Client: The target is a DUF721 domain-containing protein from Methylobacteriaceae.

Target sequence: MTPAEIEAKVRGAHAEALGNRLMQRRRSSRIDDLVRDARLYGREAGADFARTHLGRLVDEAVGVAGCREGALELALHGSGHAALEGLAQALRDLTGLEVEVDGTTVRLSWA

Starting nanobody, numbered sequentially: EVQLVESGGGVVQPGGSLRLSCVASRITLRNHATAWYRQTPGNQRDWLATILVIGIPLYADSVKGRFTVSRDNAKNTVYLQMNSLRPEDTALYYCRDVKYNYWGQGTLVTVSS

A model of the two together, with the target as the first chain:
Amino acid sequence: MTPAEIEAKVRGAHAEALGNRLMQRRRSSRIDDLVRDARLYGREAGADFARTHLGRLVDEAVGVAGCREGALELALHGSGHAALEGLAQALRDLTGLEVEVDGTTVRLSWA
Amino acid sequence: EVQLVESGGGVVQPGGSLRLSCVASRITLRNHATAWYRQTPGNQRDWLATILVIGIPLYADSVKGRFTVSRDNAKNTVYLQMNSLRPEDTALYYCRDVKYNYWGQGTLVTVSS
Repeated sequence: MTPAEIEAKVRGAHAEALGNRLMQRRRSSRIDDLVRDARLYGREAGADFARTHLGRLVDEAVGVAGCREGALELALHGSGHAALEGLAQALRDLTGLEVEVDGTTVRLSWA
Repeated sequence: EVQLVESGGGVVQPGGSLRLSCVASRITLRNHATAWYRQTPGNQRDWLATILVIGIPLYADSVKGRFTVSRDNAKNTVYLQMNSLRPEDTALYYCRDVKYNYWGQGTLVTVSS
């Protein structure tokens, strides 16, 4: 194997590893951004948010459960209370988990 | 009313396997999250696993990779497959319906040589 072939192989492996790390990081930060930036008003908007983002919310719960946490908290500071209640009820129906609204926070519990 | 009945506990050697069952009446487990816990004397119940309505499992770190939770909707039953059992897994095992917070009576697992 020539020096140039060795270098190309190492560069390819490094680029792949970096891309994988960035993709994992982006997945995690996307749900935090979506929750933080959400501006939901009315019960149906909350329910629609749950249905639209269920896959990402469940992926976050799986990651958090591996870290010995028994719950996931969603801080929706820019959203109305009726929307938080609609979000919570839709999450209960879709996941079967306990879901509680406390102030501007929605808390999903599995433990 | 609602009843959850665990079964499948018993005595097994270290490294062995057991499958626990949780059979429900008067609720359809397809529409509920079901959880498994275990308890040793003098301690609080420890959460082990939960299977969501959508069929995705969540696991405590202590059992991840060794235990698998699953649901058979036709039998209205949730299972806990326990592999690579250790003496520390000796406990009374409970299933719980998360929505209504009902518990079964427990099934005893003893891991001993």

Consultant: All structures and binding outcomes here are computed predictions, not measurements.

Client: What does Ala33Ser/Val53His/Pro57Met do? The binder's CDR1 Ala33 rests on target Gly96. In CDR2, Val53 packs against target Leu94 and Thr95, with a backbone hydrogen bond to Thr95, and Pro57 grazes Val62.

Consultant: It is predicted to bind much worse, with no reliable placement. Histidine may fit poorly against that helix end, though any of the three mutations could contribute.

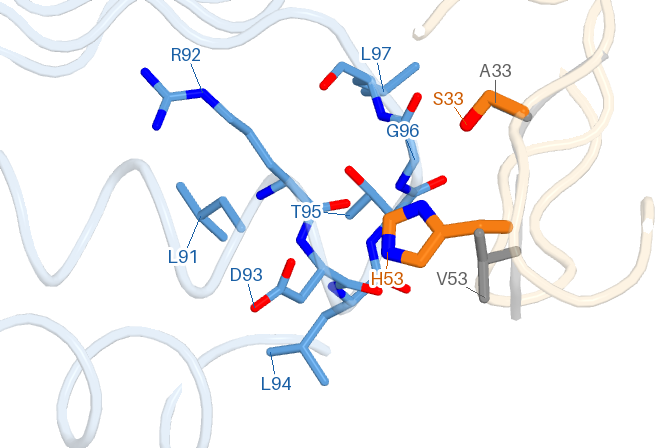
Val53His and Ala33Ser overlaid on the parent's pose near target Leu94 to Gly96, with old side chains gray, new ones orange and target residues blue. In every panel, a dashed line is a polar contact in that particular model; the discussion ignores those that don't recur across predictions.

Client: And Leu58Tyr/Lys99Arg? The binder's CDR2 Leu58 lies against target Val62 and Trp110, while CDR3 Lys99 brushes Gly96.

Consultant: Predicted affinity decreases sharply, and the binding mode is uncertain. Lys99Arg keeps its charge, so I suspect tyrosine is too large or polar for leucine's hydrophobic site.

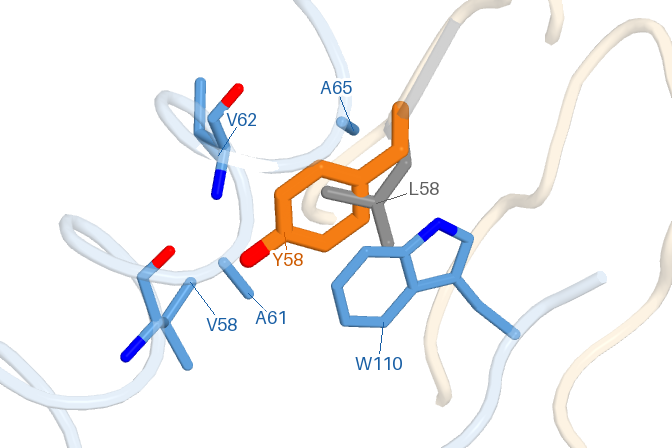
Leu58Tyr overlaid near target Val62 and Trp110.

Client: Thr50Tyr/Leu52Ile/Ile54Thr is all in CDR2. Thr50 touches target Trp110 and hydrogen-bonds to its backbone, Leu52 contacts target Val58 and Leu97, and Ile54 contacts target Leu54 and Val58.

Consultant: This design underperforms badly in silico and has no dependable pose. Added bulk at 50, altered branching at 52 and polarity at 54 could each disturb the packing.

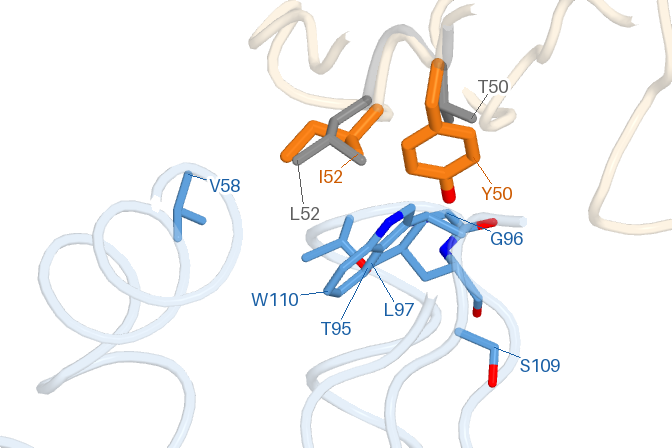
Thr50Tyr and Leu52Ile overlaid near target Val58, Leu97 and Trp110.

Client: What about Leu52Phe/Leu58His/Tyr100His? Both binder leucines meet hydrophobic target residues, and CDR3 Tyr100 has no consistent contact.

Consultant: It is predicted to weaken binding greatly, leaving the complex unresolved. Rigid rings may not fit where the leucines do.

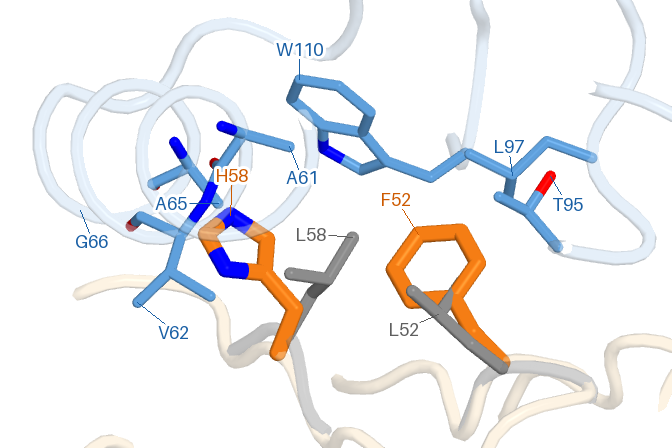
Leu58His and Leu52Phe overlaid near target Val62, Leu97 and Trp110.

Client: How does Ala33Ile/Ile54Thr fare? The binder's Ala33 sits on target Gly96, and its Ile54 on the helix carrying Leu54 and Val58.

Consultant: It is predicted to bind far more weakly, without a clear orientation. Isoleucine may crowd the target's backbone, while threonine gives up hydrophobic surface.

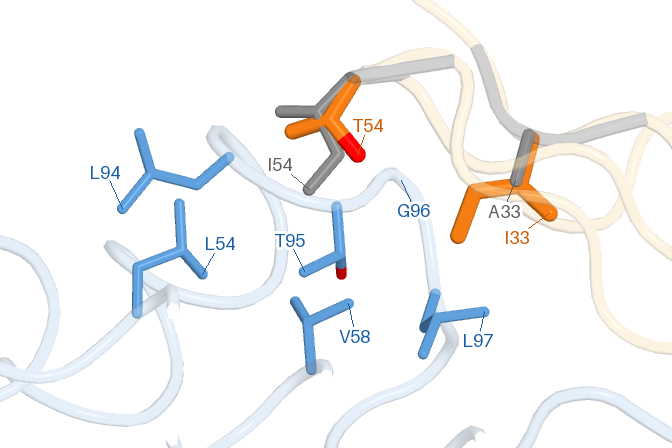
Ile54Thr and Ala33Ile overlaid near target Leu54, Val58 and Gly96.

Client: And Val53Glu/Tyr59Ile? The binder's Val53 contacts target Leu94 and Thr95, and CDR2 Tyr59 skims Ala65 and Gly66.

Consultant: Predicted affinity decreases steeply, and no trustworthy pose emerges. A negative charge may be unwelcome beside the backbone carbonyls that end the target's helix.

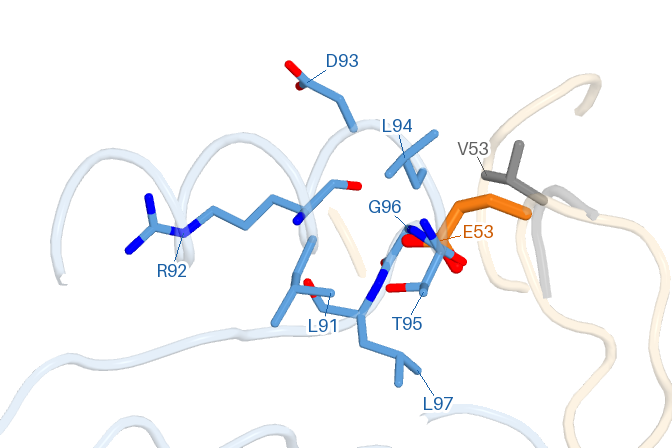
Val53Glu overlaid near target Leu94, Thr95 and Gly96.

Client: What about Ile54Val/Tyr59Asn, changing the binder's contact with target Leu54 and Val58 and its light touch on Ala65 and Gly66?

Consultant: It is predicted to bind better and becomes the parent. Val54 now meets target Val10, while Asn59 stays peripheral. The binder's Arg30 gains a salt bridge to target Glu7 and its Leu58 reaches Ala61, although Thr50 loses its hydrogen bond. The shorter side chain may let the target's N-terminal region approach, but the two mutations aren't separated.

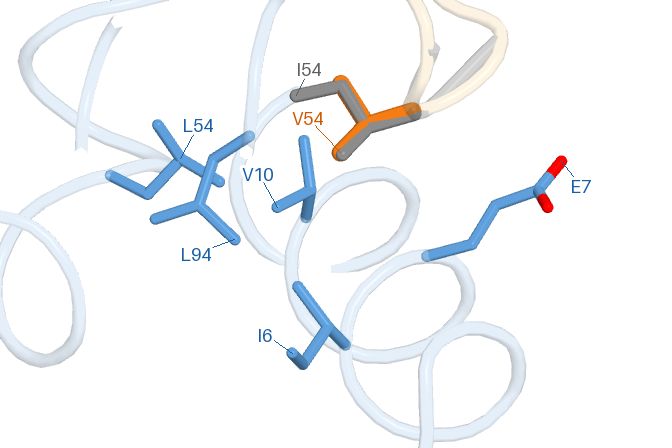
Ile54Val near target Glu7, Val10 and Leu54, with the old binder overlaid on the new pose.

Client: From that parent, what does Val54Asn/Ile56Val do? The binder's Val54 touches target Val10, and CDR2 Ile56 touches Arg11, His14 and Val58.

Consultant: It underperforms severely in silico, with its placement in doubt. Both mutations remove hydrophobic surface from the CDR2 tip, which probably loosens the packing.

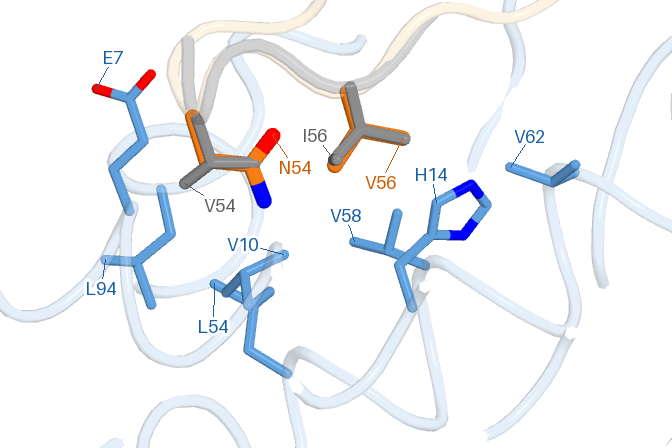
Ile56Val and Val54Asn overlaid near target Val10, His14 and Val58.

Client: And Val54Thr/Asn59Gln? The binder's Val54 rests on target Val10, while Asn59 only brushes Ala65 and Gly66.

Consultant: It is predicted to bind much worse. The pose moves, Thr54 only grazes target Leu54 and Leu94, and Gln59 remains marginal. The binder loses Arg30's salt bridge and Ile56's contacts with target Arg11 and His14. Threonine has roughly valine's shape, so its polarity is a plausible cause.

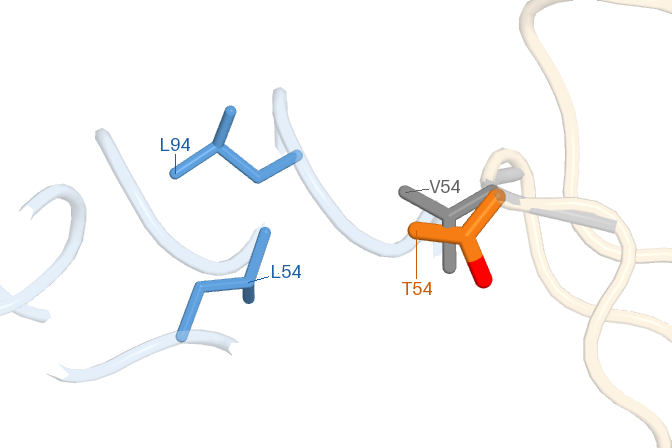
Val54Thr near target Leu54 and Leu94, with the old binder overlaid on the new pose.

Client: How about Pro57Ile/Leu58Met? The binder's Pro57 skims target Val62, and Leu58 nestles among Ala61, Val62, Leu97 and Trp110.

Consultant: Predicted affinity decreases greatly, and the binder has no settled position. Losing proline may loosen CDR2, and flexible methionine may fill the site less well.

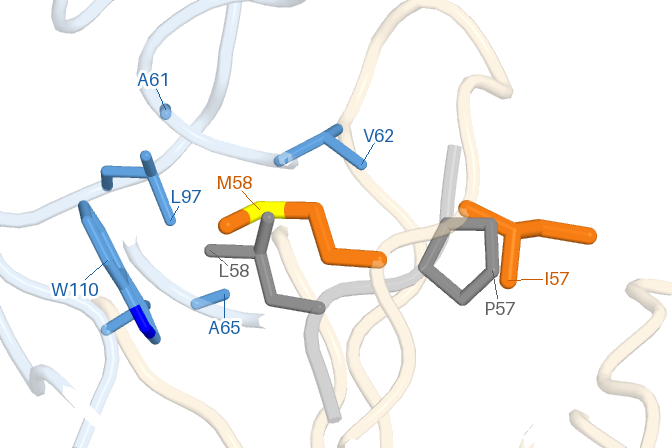
Leu58Met and Pro57Ile near target Ala61, Val62 and Trp110.

Client: What of Ala33Tyr/Ile56Leu? The binder's Ala33 lies on target Gly96, and Ile56 against Arg11, His14 and Val58.

Consultant: The pair is predicted to weaken binding considerably, giving no credible complex. Tyrosine probably needs more room than position 33 offers, though leucine's different branching could also matter.

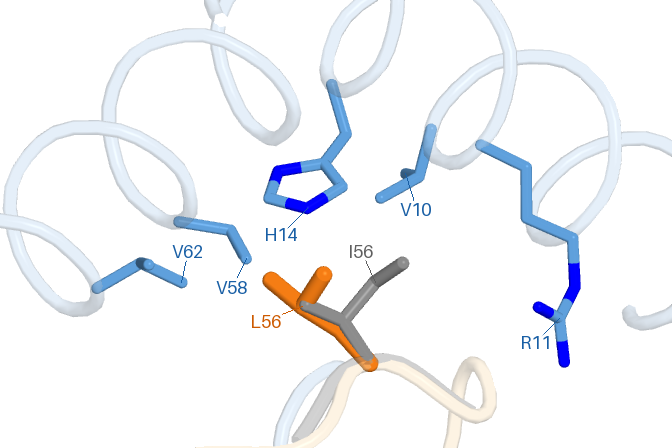
Ile56Leu overlaid near target Arg11, His14 and Val58.

Client: And Val53Ile/Val54Ile? These binder valines contact target Leu94 and Thr95, and Val10, respectively.

Consultant: It is predicted to bind more weakly. Ile53 keeps the backbone bond to target Thr95 but trades Leu94 for Gly96, and Ile54 returns to Val58. The binder regains Thr50's hydrogen bond and its Tyr37 meets target Ala111, but the Glu7, Arg11 and His14 contacts disappear. The extra bulk may displace the target's N-terminal region.

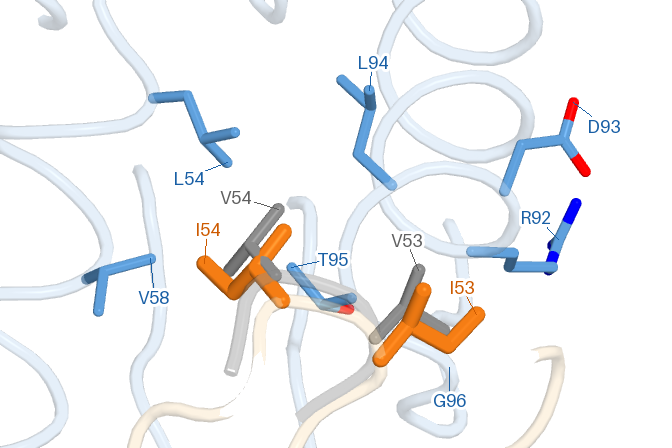
Val53Ile and Val54Ile near target Val58, Leu94 and Thr95.

Client: What about Val53Arg/Val54Ile/Asn59Tyr? The parent's residues there meet target Leu94 and Thr95, Val10, and, lightly, Ala65 and Gly66.

Consultant: It is predicted to bind far worse, with no convincing pose. Two mutations restore starting residues, so this is the starting design with only Val53Arg. That points to a long, charged side chain fitting poorly at the target's helix end.

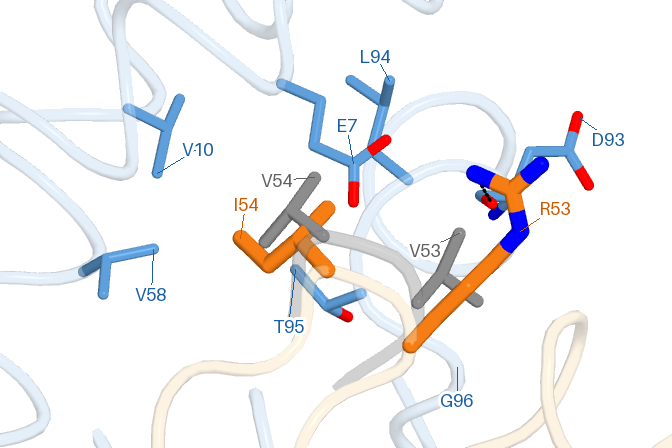
Val53Arg and Val54Ile near target Val10, Val58 and Thr95.

Client: And Leu58Val/Val98Ser? The binder's Leu58 contacts target Ala61, Val62, Leu97 and Trp110, and CDR3 Val98 also touches Leu97.

Consultant: It underperforms heavily in silico, and the docking is uncertain. Both side chains shrink, probably leaving that hydrophobic patch poorly covered.

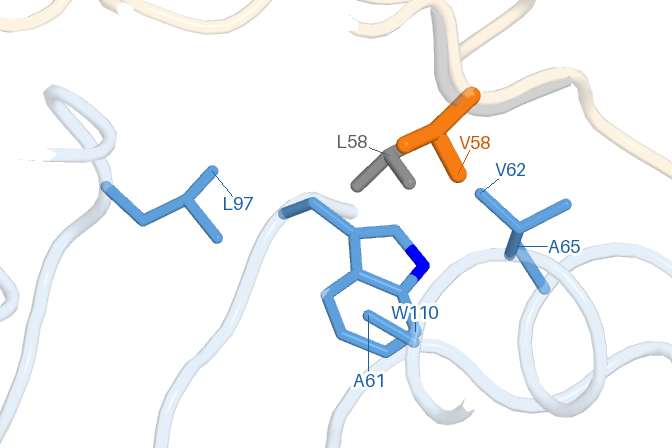
Leu58Val overlaid near target Val62, Leu97 and Trp110.

Client: What does Gly55Gln/Val98Arg do? The backbone of the binder's CDR2 Gly55 hydrogen-bonds to target Arg11, and Val98 rests on Leu97.

Consultant: It is predicted to strengthen binding and becomes the parent. Arg98 forms a salt bridge and a backbone hydrogen bond with target Glu98, bonds to the backbones of Ser109 and Ala111, and lies against Ser109 and Trp110. The binder's Ala33 gains a backbone bond to Gly96 and contact with Leu97, and framework Tyr37 meets Ala111. Gln55 merely brushes Arg11, and Arg30's salt bridge goes. Arginine's reach and charge likely suit this site, though it isn't tested alone.

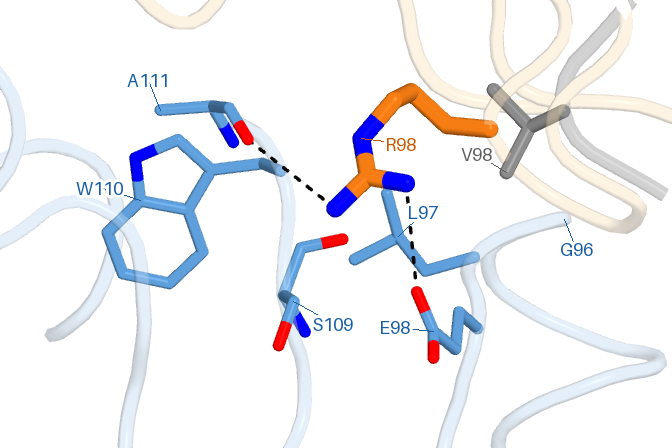
Val98Arg near target Glu98, Ser109, Trp110 and Ala111.

Client: How does Arg96Lys/Arg98Asp compare? The binder's CDR3 Arg96 grazes target Ala111, while Arg98 holds Glu98 and the C-terminal residues.

Consultant: Predicted affinity decreases dramatically, with no reliable pose. Aspartate probably repels target Glu98 and cannot replace arginine's hydrogen-bond donors.

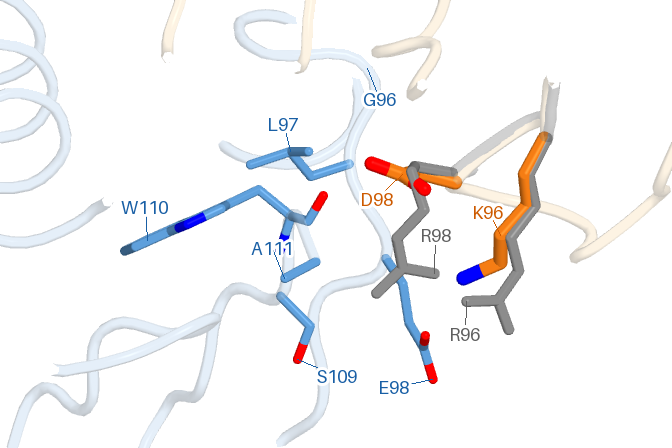
Arg98Asp and Arg96Lys overlaid near target Glu98, Ser109 and Ala111.

Client: And Ala33Tyr/Val53Lys/Arg98Met? These binder residues make backbone bonds to target Gly96, Thr95 and Glu98 respectively, and Arg98 adds its salt bridge.

Consultant: It is predicted to bind much more weakly, and its orientation is unresolved. Methionine cannot form the salt bridge, and the two larger residues may obstruct backbone pairing.

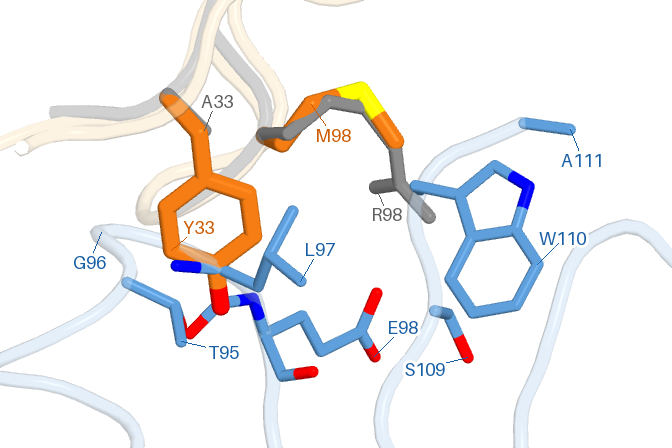
Arg98Met and Ala33Tyr overlaid near target Gly96, Glu98 and Trp110.

Client: What about Asn31Phe/Asn59Phe/Tyr100Asp? The binder's CDR1 Asn31 brushes target Gly96, Asn59 skims Ala65 and Gly66, and Tyr100 has no lasting contact.

Consultant: It outperforms the parent in silico and takes its place. Both phenylalanines stay marginal, and Asp100 makes no consistent contact. The binder's Leu58 gains target Ala65, but the contacts don't really explain the improvement.

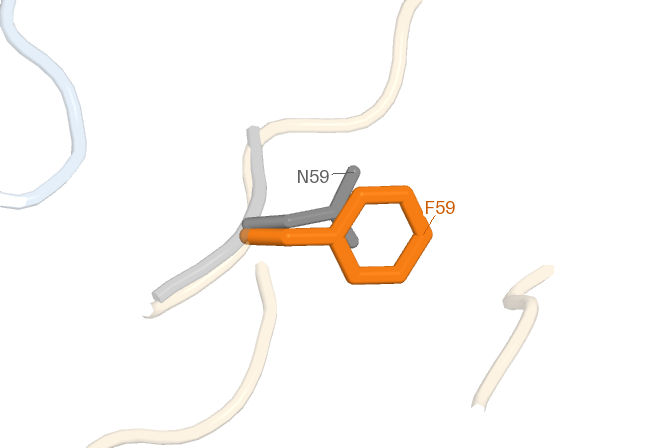
Asn59Phe, with no target residue close enough to be drawn.

Client: And Ile56Met/Asn101Ile? The binder's Ile56 contacts target Val58, and CDR3 Asn101 hydrogen-bonds to Glu98.

Consultant: It is predicted to bind much worse. Met56 reaches target Val10 and His14 as well as Val58, but Ile101 makes no stable contact. The binder's Ala33 and Arg98 lose their backbone bonds to Gly96 and Glu98. Added packing at the CDR2 tip apparently cannot compensate for loosening along that target loop.

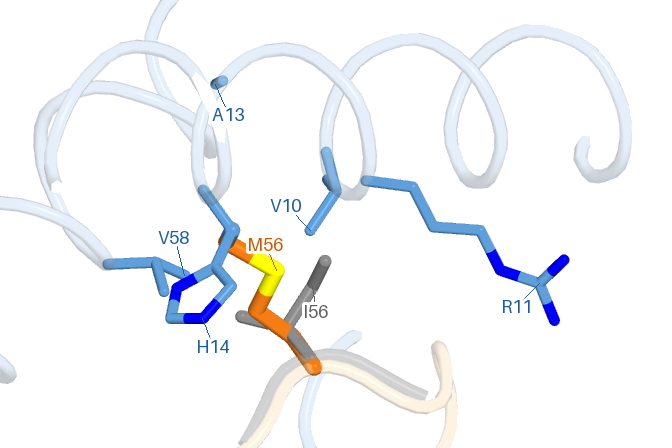
Ile56Met near target Val10, His14 and Val58, with the old binder overlaid on the new pose.

Client: Which design is best overall?

Consultant: The one carrying Asn31Phe/Ile54Val/Gly55Gln/Tyr59Phe/Val98Arg/Tyr100Asp relative to the start. It is predicted to bind far better than the starting design, with a confidently modelled interface.

Its sequence is: EVQLVESGGGVVQPGGSLRLSCVASRITLRFHATAWYRQTPGNQRDWLATILVVQIPLFADSVKGRFTVSRDNAKNTVYLQMNSLRPEDTALYYCRDRKDNYWGQGTLVTVSS

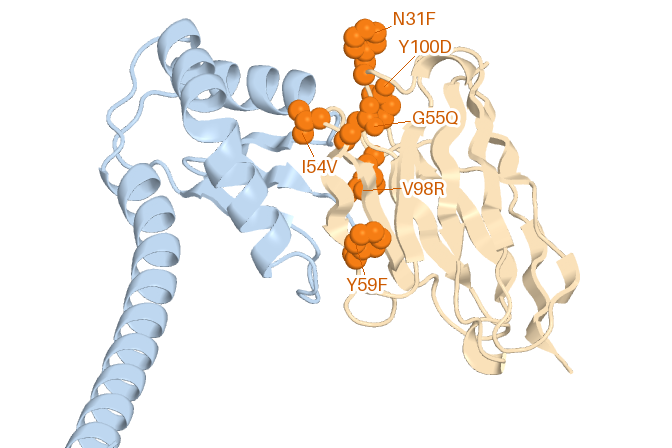
The whole final complex, with the target pale blue, the binder pale orange and side chains that differ from the start as orange spheres.

Client: What does this target want from a binder?

Consultant: The predictions favor hydrophobic packing beside close backbone pairing. The binder's Leu52, Ile56 and Leu58 cover the target's Val58 to Ala65 helix face, Leu97 and Trp110. Its Trp47 and Thr50 both pack against Trp110 and hydrogen-bond to its backbone, and Tyr37 meets Ala111.

Binder Val53, Ala33, Lys99 and Arg98 pair with the backbone of target Thr95, Gly96 and Glu98. The predictions favor alanine at 33, a compact hydrophobic residue at 53, and a long, positive side chain at 98, with Asn101 also bonding to Glu98. Valine is favored at 54, although it has no firm contact in the final complex. Positions 31, 55, 59 and 100 accept changes.

They disfavor bulk at 33, charge at 53, polarity at 54, an acid at 98, and even conservative swaps at 52, 56 and 58. Mutations came in groups, so most of these single-position preferences remain inferences.